Researcher: The target is the bacterial toxin HicA.

Target sequence: MNARRILERILFGSKNVRFDDLIKLAEAYGFRLERTNGSHHIFIHTGVRELLNLQDVNGMAKPYQIRQLLKLVEMYSLKIGE

Starting nanobody, numbered sequentially along the chain: EVQLVESGGGLVQPGGSLTLSCAASGFTDSFIVMAWYRQAPGKKRELVAGIIGREFKAYMDSVKGRFTISRDNAKNSVYLQMNSLRAEDTAVYYCARIDLSDTPPGRFYHWGQGTLVTVSS

The predicted pose of the binder on its target:
Amino acid sequence: MNARRILERILFGSKNVRFDDLIKLAEAYGFRLERTNGSHHIFIHTGVRELLNLQDVNGMAKPYQIRQLLKLVEMYSLKIGE
Amino acid sequence: EVQLVESGGGLVQPGGSLTLSCAASGFTDSFIVMAWYRQAPGKKRELVAGIIGREFKAYMDSVKGRFTISRDNAKNSVYLQMNSLRAEDTAVYYCARIDLSDTPPGRFYHWGQGTLVTVSS
């Protein structure tokens, strides 16, 4: 699922966001996987001071992880793109 | 306490324009998923337009090109510019904030009280 479709699912009220879709969304905003520590996936972005820690819980994205990503997108004015 | 207050509704002729405003207060989360819904008499409430952060905007098909959602973070407000209004746009318009909750998990809506838009010749 592409990043714009994932955002539409968040907006239009789809109940569940899969973990791999959350990863695709983060990557579309320019985050890159730095390392994995167990189920934790640690992402970095050259324009973002904070690390983004996403945890795979039974293949699903937790609401707080979605909020964490979208908070950074808002704070740093990130855009979907290259 | 979370509050959403809509304003700007009224009576307008077909082809006219209105700007709806939604002032939000009591939110402590920097993450914002905001939307406009509408409900016409005898119909279910439907999503009109939504905004995630500053950049991502989406619209129902029947309003694309006529309506524009925008946000002013300094005023903690969301707007709906409605142009080329039609009789079928007549409805009560509701501002909504959509929160993704962990406890209990799910989607939770904070609704305003609504503002009436009447498009009549």

Modeller: All structures and binding effects here are computational predictions, not experimental measurements.

Researcher: The first mutant is I51R/F56Y, in CDR2. Ile51 grazes the target's Leu11, while Phe56 lies against its helical residues Arg4, Leu7 and Glu8. What happens?

Modeller: Predicted affinity decreases, so the starting design remains the current lead. Arg51 still only grazes target Leu11, and Tyr56 trades target Arg4 and Glu8 for Leu11. The added hydroxyl may reposition the ring, but the two changes cannot be judged separately.

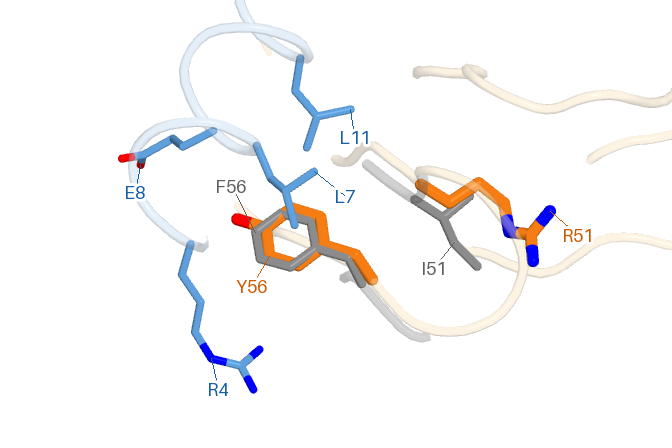
I51R/F56Y near target Arg4, Leu7, Glu8 and Leu11, with old side chains gray, new ones orange and target residues blue. Here and below, any dashes link polar atoms that lie close in one sampled model; some don't hold up in repeat predictions, and the text doesn't count them.

Researcher: What about K57P? Lys57, in CDR2, makes no lasting contact with HicA.

Modeller: It is predicted to be neutral and is not kept. Proline makes no lasting contact either. Some contacts elsewhere disappear, including binder Asp102's salt bridge to target Arg67, apparently at little cost.

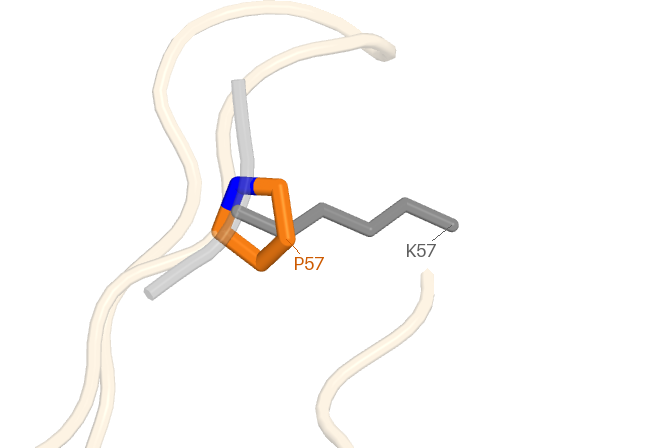
K57P, with no target residue near enough to show.

Researcher: F56R puts a positive charge in place of the ring resting on target Arg4, Leu7 and Glu8. How does it fare?

Modeller: The calculation strongly disfavors it, and Phe56 stays. The binder cannot be placed reliably, so its new contacts are unknown. Arginine plausibly makes a poor cover for the target's nonpolar Leu7.

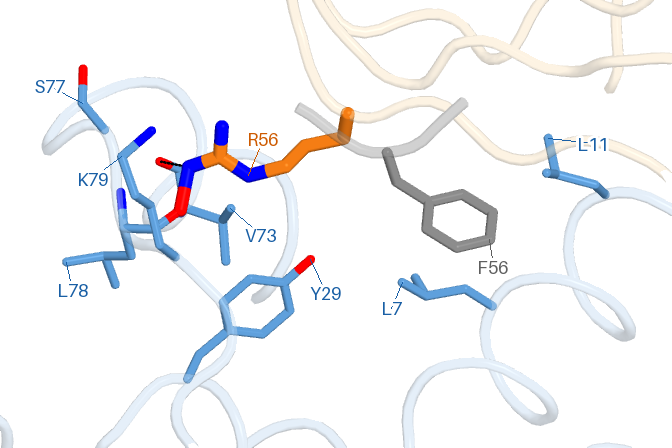
F56R, with target residues including Leu7, Leu11, Tyr29 and Val73.

Researcher: In F31I/G53N, Phe31 of CDR1 has no stable target contact, and Gly53 of CDR2 just reaches target Glu74. What is the result?

Modeller: The pair is predicted to be beneficial and becomes the current lead. Ile31 also lacks a stable contact, but Asn53 settles against target Val73 and Glu74, and binder Asp29 gains a salt bridge to target Lys71. Asparagine may fill space that glycine leaves empty, though either change could contribute.

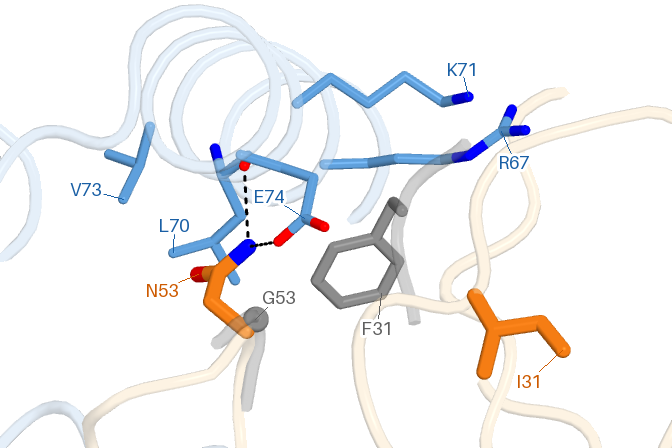
F31I/G53N beside target Arg67, Leu70, Lys71, Val73 and Glu74.

Researcher: And V33D? Val33, in CDR1, lightly brushes target Leu11.

Modeller: Predicted affinity decreases sharply, so the current lead stands. Asp33 holds no contact, the binder shifts, and its Ile32 loses target Leu70 and Lys71. A carboxylate is probably costly to strip of water beside a leucine that offers nothing in return.

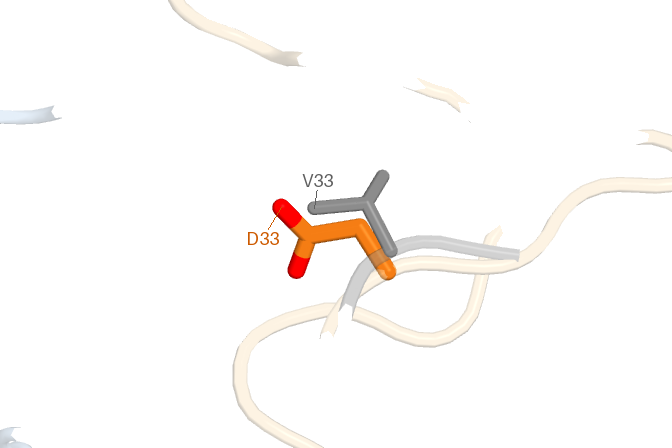
V33D, with the old binder overlaid on the new pose and no target residue close enough to draw.

Researcher: N53G/R54S/E55D alters a stretch of CDR2. Asn53 meets target Val73 and Glu74, Arg54 forms a salt bridge with that glutamate, and Glu55 leans on target Lys79. What follows?

Modeller: This mutant is predicted to destabilize the complex and is set aside. Asp55 still meets target Lys79, but Gly53 hardly reaches Glu74 and Ser54 has no partner. Shorter side chains likely loosen the loop's hold on this helix, although their individual shares are unclear.

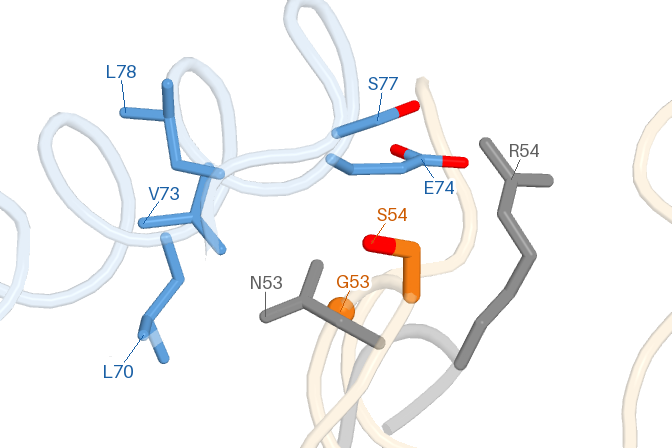
N53G and R54S near target Leu70, Val73, Glu74 and Ser77.

Researcher: What does R54N do alone, replacing the arginine paired with target Glu74?

Modeller: Predicted affinity is about unchanged, and Arg54 is retained. Asn54 only skims the glutamate, which suggests that the salt bridge adds little net stability.

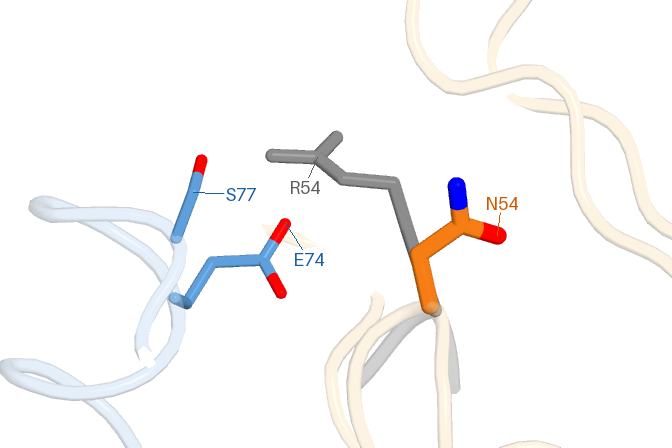
R54N with target Glu74 and Ser77.

Researcher: F56W enlarges the ring lying on target Arg4, Leu7 and Glu8. How does that compare?

Modeller: It is predicted to be deleterious and is dropped. Trp56 touches the same residues, but in CDR3, Leu100 loses target Pro63 and Arg107 loses its hydrogen bond to the backbone of target Ile10. Despite new contacts from binder Phe108 and Tyr109, the larger ring may disturb how the nanobody sits.

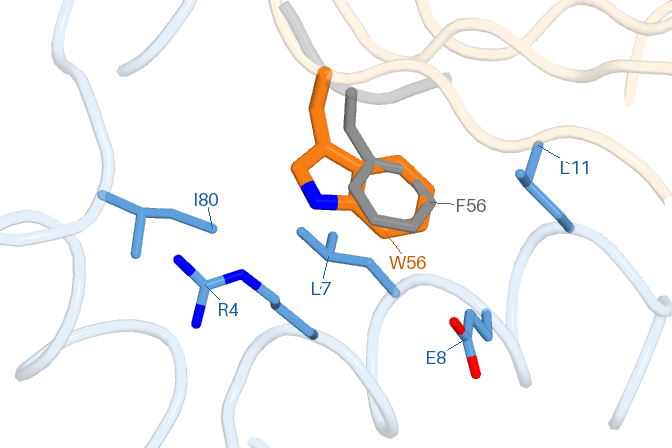
F56W beside target Arg4, Leu7, Glu8 and Leu11.

Researcher: V33I adds one carbon to the valine that brushes target Leu11. What is predicted?

Modeller: A large increase in predicted affinity makes this the current lead. Ile33 lightly touches target Ile10, Leu11 and Leu70, while binder Asp29 loses its salt bridge to target Lys71. The longer nonpolar side chain probably fits better where two target helices meet, though such light contacts hardly explain the size of the gain.

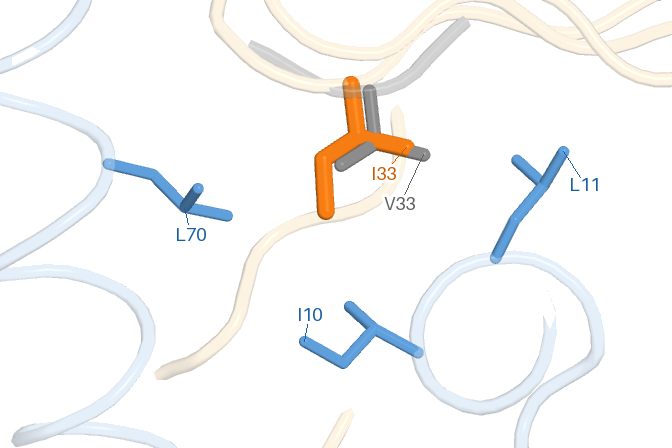
V33I with target Ile10, Leu11 and Leu70.

Researcher: How about G50M? Gly50, in CDR2, has only glancing contact with target Leu11.

Modeller: It is strongly disfavored by the calculation, so glycine stays. Met50 presses against that leucine, but binder Ile52 loses target Ile10. A side chain here may crowd the neighboring packing.

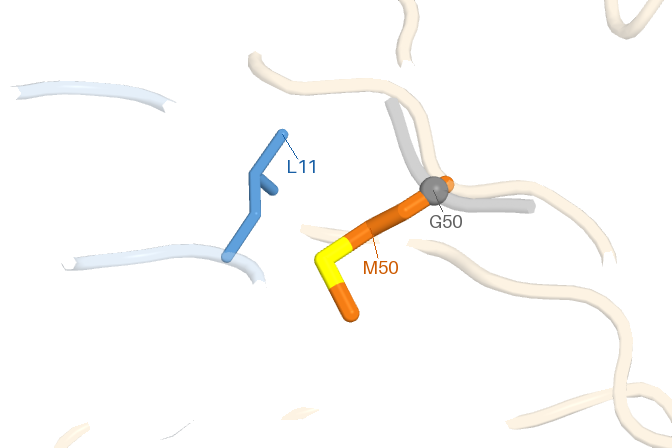
G50M next to target Leu11.

Researcher: Ile52 of CDR2 nestles among target Leu7, Ile10, Leu11 and Leu70. What does I52M do?

Modeller: It is predicted to destabilize the complex greatly and is not adopted. Met52 keeps target Leu7 and Leu11 but loses Ile10 and Leu70. Both side chains are nonpolar, so isoleucine's compact, branched shape seems to matter.

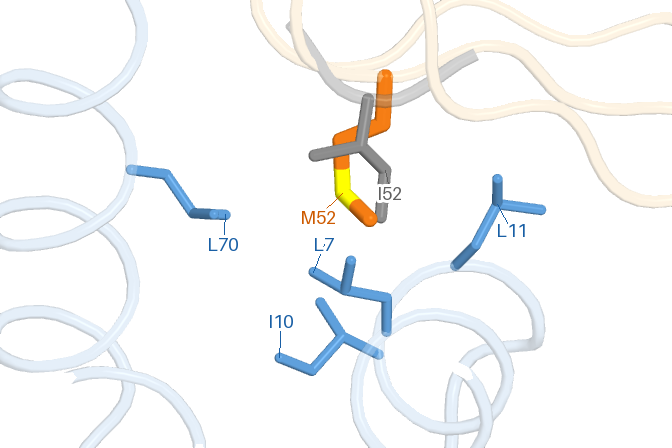
I52M among target Leu7, Ile10, Leu11 and Leu70.

Researcher: And I52W, in that same nonpolar cluster?

Modeller: Predicted affinity decreases, leaving Ile52 in place. Trp52 loses target Ile10, reaches Val73 and hydrogen-bonds to Glu74. The binder moves, and its Ile32 and Asn53 lose contacts with target Leu70. The bulky ring likely gains its reach by displacing its neighbors.

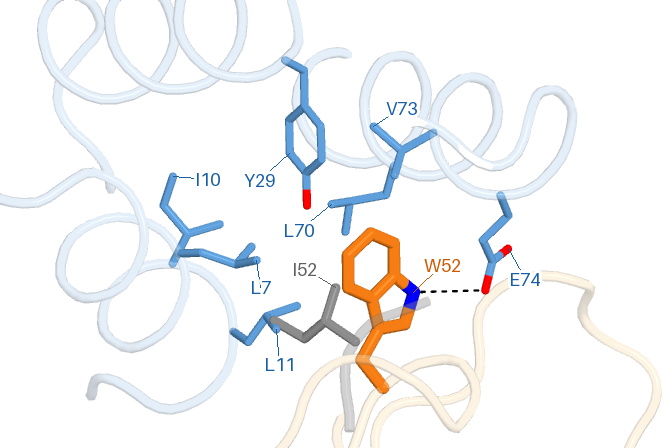
I52W with target residues including Leu7, Leu11, Leu70, Val73 and Glu74.

Researcher: M34W/K57T/S101T spans all three CDRs. Met34 grazes target Leu11, Lys57 has no regular partner, and Ser101 skims target Pro63 and Tyr64. How does it come out?

Modeller: The calculation favors it, and all three changes enter the current lead. Trp34 and Thr57 make no lasting target contact, Thr101 keeps serine's light contacts, and framework Leu47 now meets target Leu11. The contacts do not clearly explain the gain, which may come indirectly through loop shape.

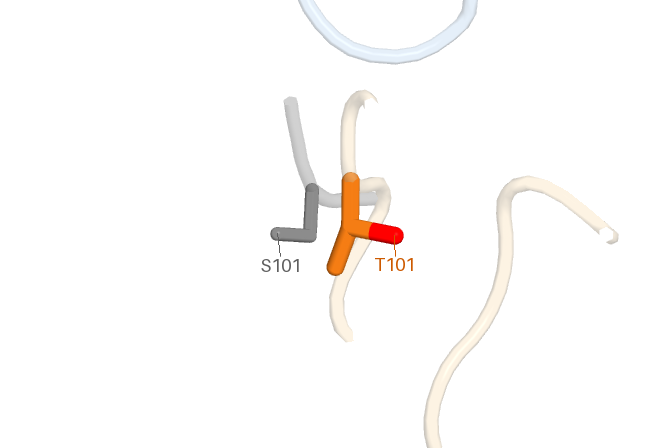
S101T, with no target residue near enough to show.

Researcher: F56D puts a negative charge where the ring covers target Arg4, Leu7 and Glu8. What is the effect?

Modeller: The change is predicted to be deleterious and is not carried forward. Asp56 forms a salt bridge with target Arg4, touches Leu7 and hydrogen-bonds to Tyr29. Those polar bonds apparently cannot replace a well-fitted phenyl ring.

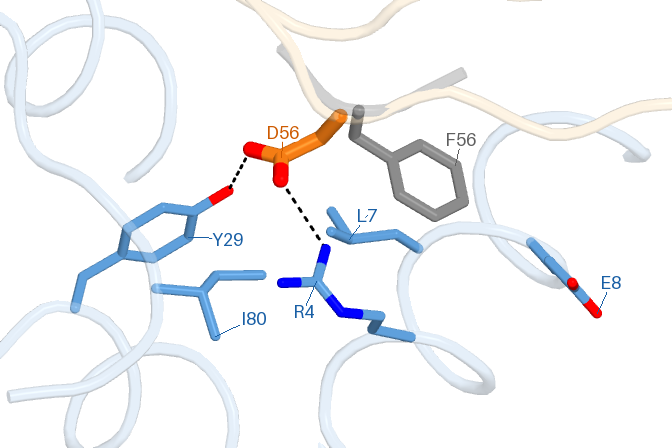
F56D near target Arg4, Leu7, Glu8 and Tyr29.

Researcher: Consider N53V/D99E/T101I. Asn53 now hydrogen-bonds to the target's Leu70 backbone and Glu74, and rests on its Val73. In CDR3, Asp99 has no stable target contact, and Thr101 skims target Pro63 and Tyr64.

Modeller: Predicted affinity falls steeply, so the current lead is unchanged. Val53 touches target Leu70 and Val73 without the hydrogen bonds. Glu99 and Ile101 graze target Arg67, and Ile101 also brushes Pro63. The lost bonds are a plausible cause, but this mutant alone cannot establish that.

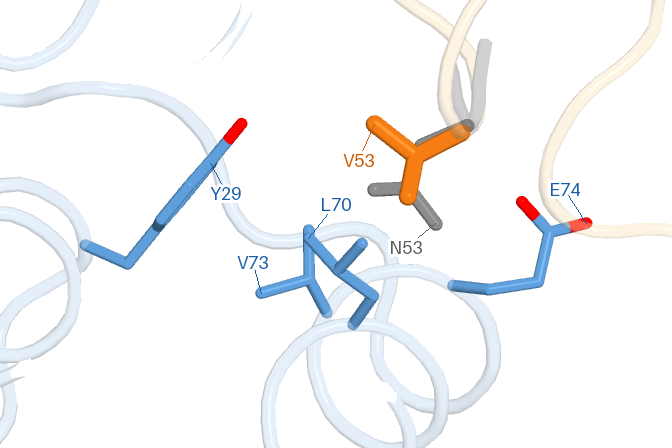
N53V with target Tyr29, Leu70, Val73 and Glu74.

Researcher: What of I31L/R54N/T101V? Ile31 now brushes target Glu74, Arg54 pairs with it, and Thr101 lightly meets target Pro63 and Tyr64.

Modeller: The combination is disfavored by the calculation and discarded. Leu31 and Asn54 just reach target Glu74, Val101 grazes only Pro63, and binder Leu47 loses target Leu11. Since R54N alone is predicted to be neutral in an earlier lead, the cost may lie in the other changes or in combining them.

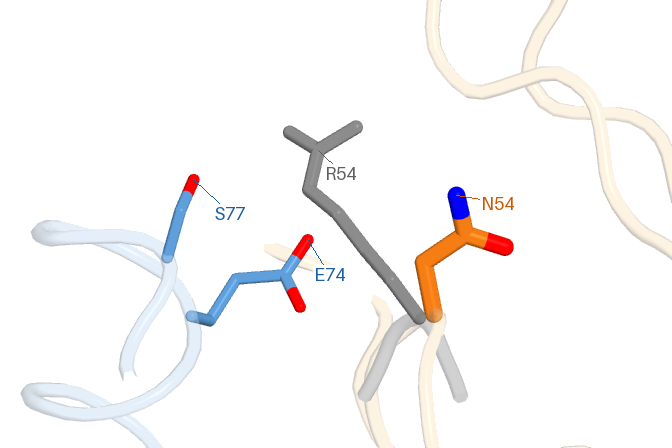
R54N beside target Glu74 and Ser77.

Researcher: What happens with N53V by itself, where asparagine contacts target Leu70, Val73 and Glu74?

Modeller: It is predicted to be strongly deleterious, and Asn53 stays. Valine lies against target Leu70 and Val73, but its side chain cannot hydrogen-bond. Binder Arg54 gains contacts with target Glu74 and Ser77 without making up the loss, which points to asparagine's polar bonds as important.

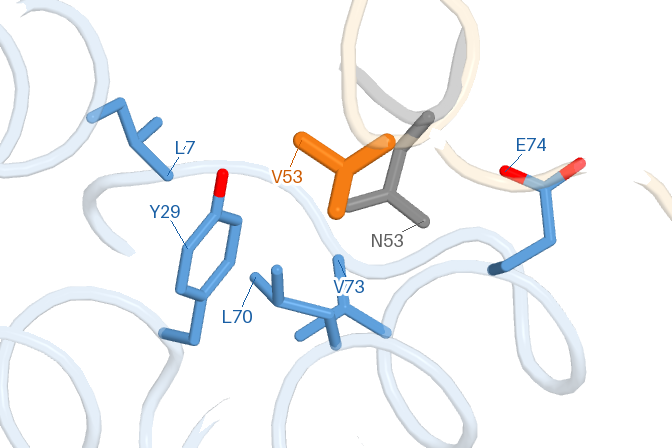
N53V among target Leu7, Tyr29, Leu70, Val73 and Glu74.

Researcher: N53M replaces that same hydrogen-bonding asparagine with a longer, flexible side chain. How does it do?

Modeller: Predicted affinity decreases greatly, and the current lead holds. Met53 reaches target Leu7 as well as Leu70 and Val73, but lacks the hydrogen bonds. Extra nonpolar contact seems a poor substitute for the amide.

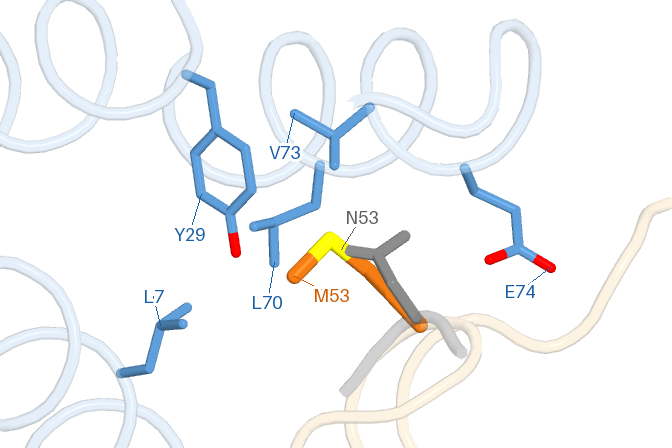
N53M with target Leu7, Tyr29, Leu70, Val73 and Glu74.

Researcher: And G50N/Y59A in CDR2? Gly50 lightly touches target Leu11, and Tyr59 grazes target Phe12.

Modeller: The pair is predicted to destabilize the complex severely and is not kept. Asn50 rests on target Leu11 and hydrogen-bonds to its backbone, while binder Arg107 loses its own bond there. Ala59 makes no lasting contact. As with G50M, crowding is plausible, though removing the tyrosine may also matter.

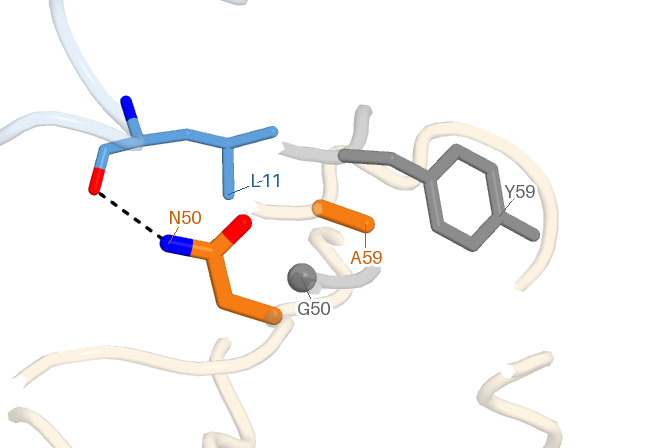
G50N/Y59A with target Leu11.

Researcher: Which design comes out best overall?

Modeller: The one carrying F31I/V33I/M34W/G53N/K57T/S101T. The calculation strongly favors it over the start, and its interface is modelled with confidence.

Final sequence: EVQLVESGGGLVQPGGSLTLSCAASGFTDSIIIWAWYRQAPGKKRELVAGIINREFTAYMDSVKGRFTISRDNAKNSVYLQMNSLRAEDTAVYYCARIDLTDTPPGRFYHWGQGTLVTVSS

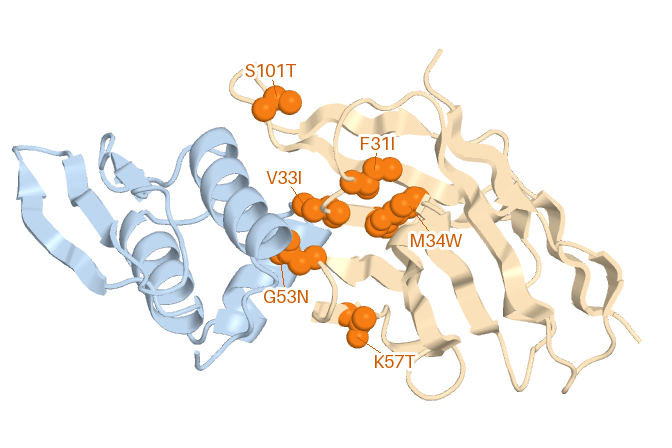
The final complex, with HicA pale blue, the nanobody pale orange and side chains that differ from the start as orange spheres.

Researcher: What does HicA want from a binder?

Modeller: The predictions favor closely fitted nonpolar side chains over the target's helical patch of Leu7, Ile10, Leu11 and Leu70. On the binder, that means isoleucine at 33 and 52, phenylalanine at 56, and glycine at 50, probably to leave room. Beside this patch, they favor asparagine at 53, which hydrogen-bonds to the target's Leu70 backbone and Glu74.

The modelled interface also has binder Ile32 against target Leu70 and Lys71, Leu47 against Leu11 and Phe12, Leu100 against Pro63 and Ile66, and Arg107 bonded to the Ile10 and Leu11 backbone, though no mutant varies these positions. Binder positions 54 and 57 appear more tolerant.

The predictions disfavor aspartate at 33, either charge or a larger ring at 56, added bulk at 50, methionine or tryptophan at 52, and nonpolar replacements at 53. Several of these make new contacts and still lower predicted affinity, so an added contact seems worthwhile only when the central packing and hydrogen bonds survive.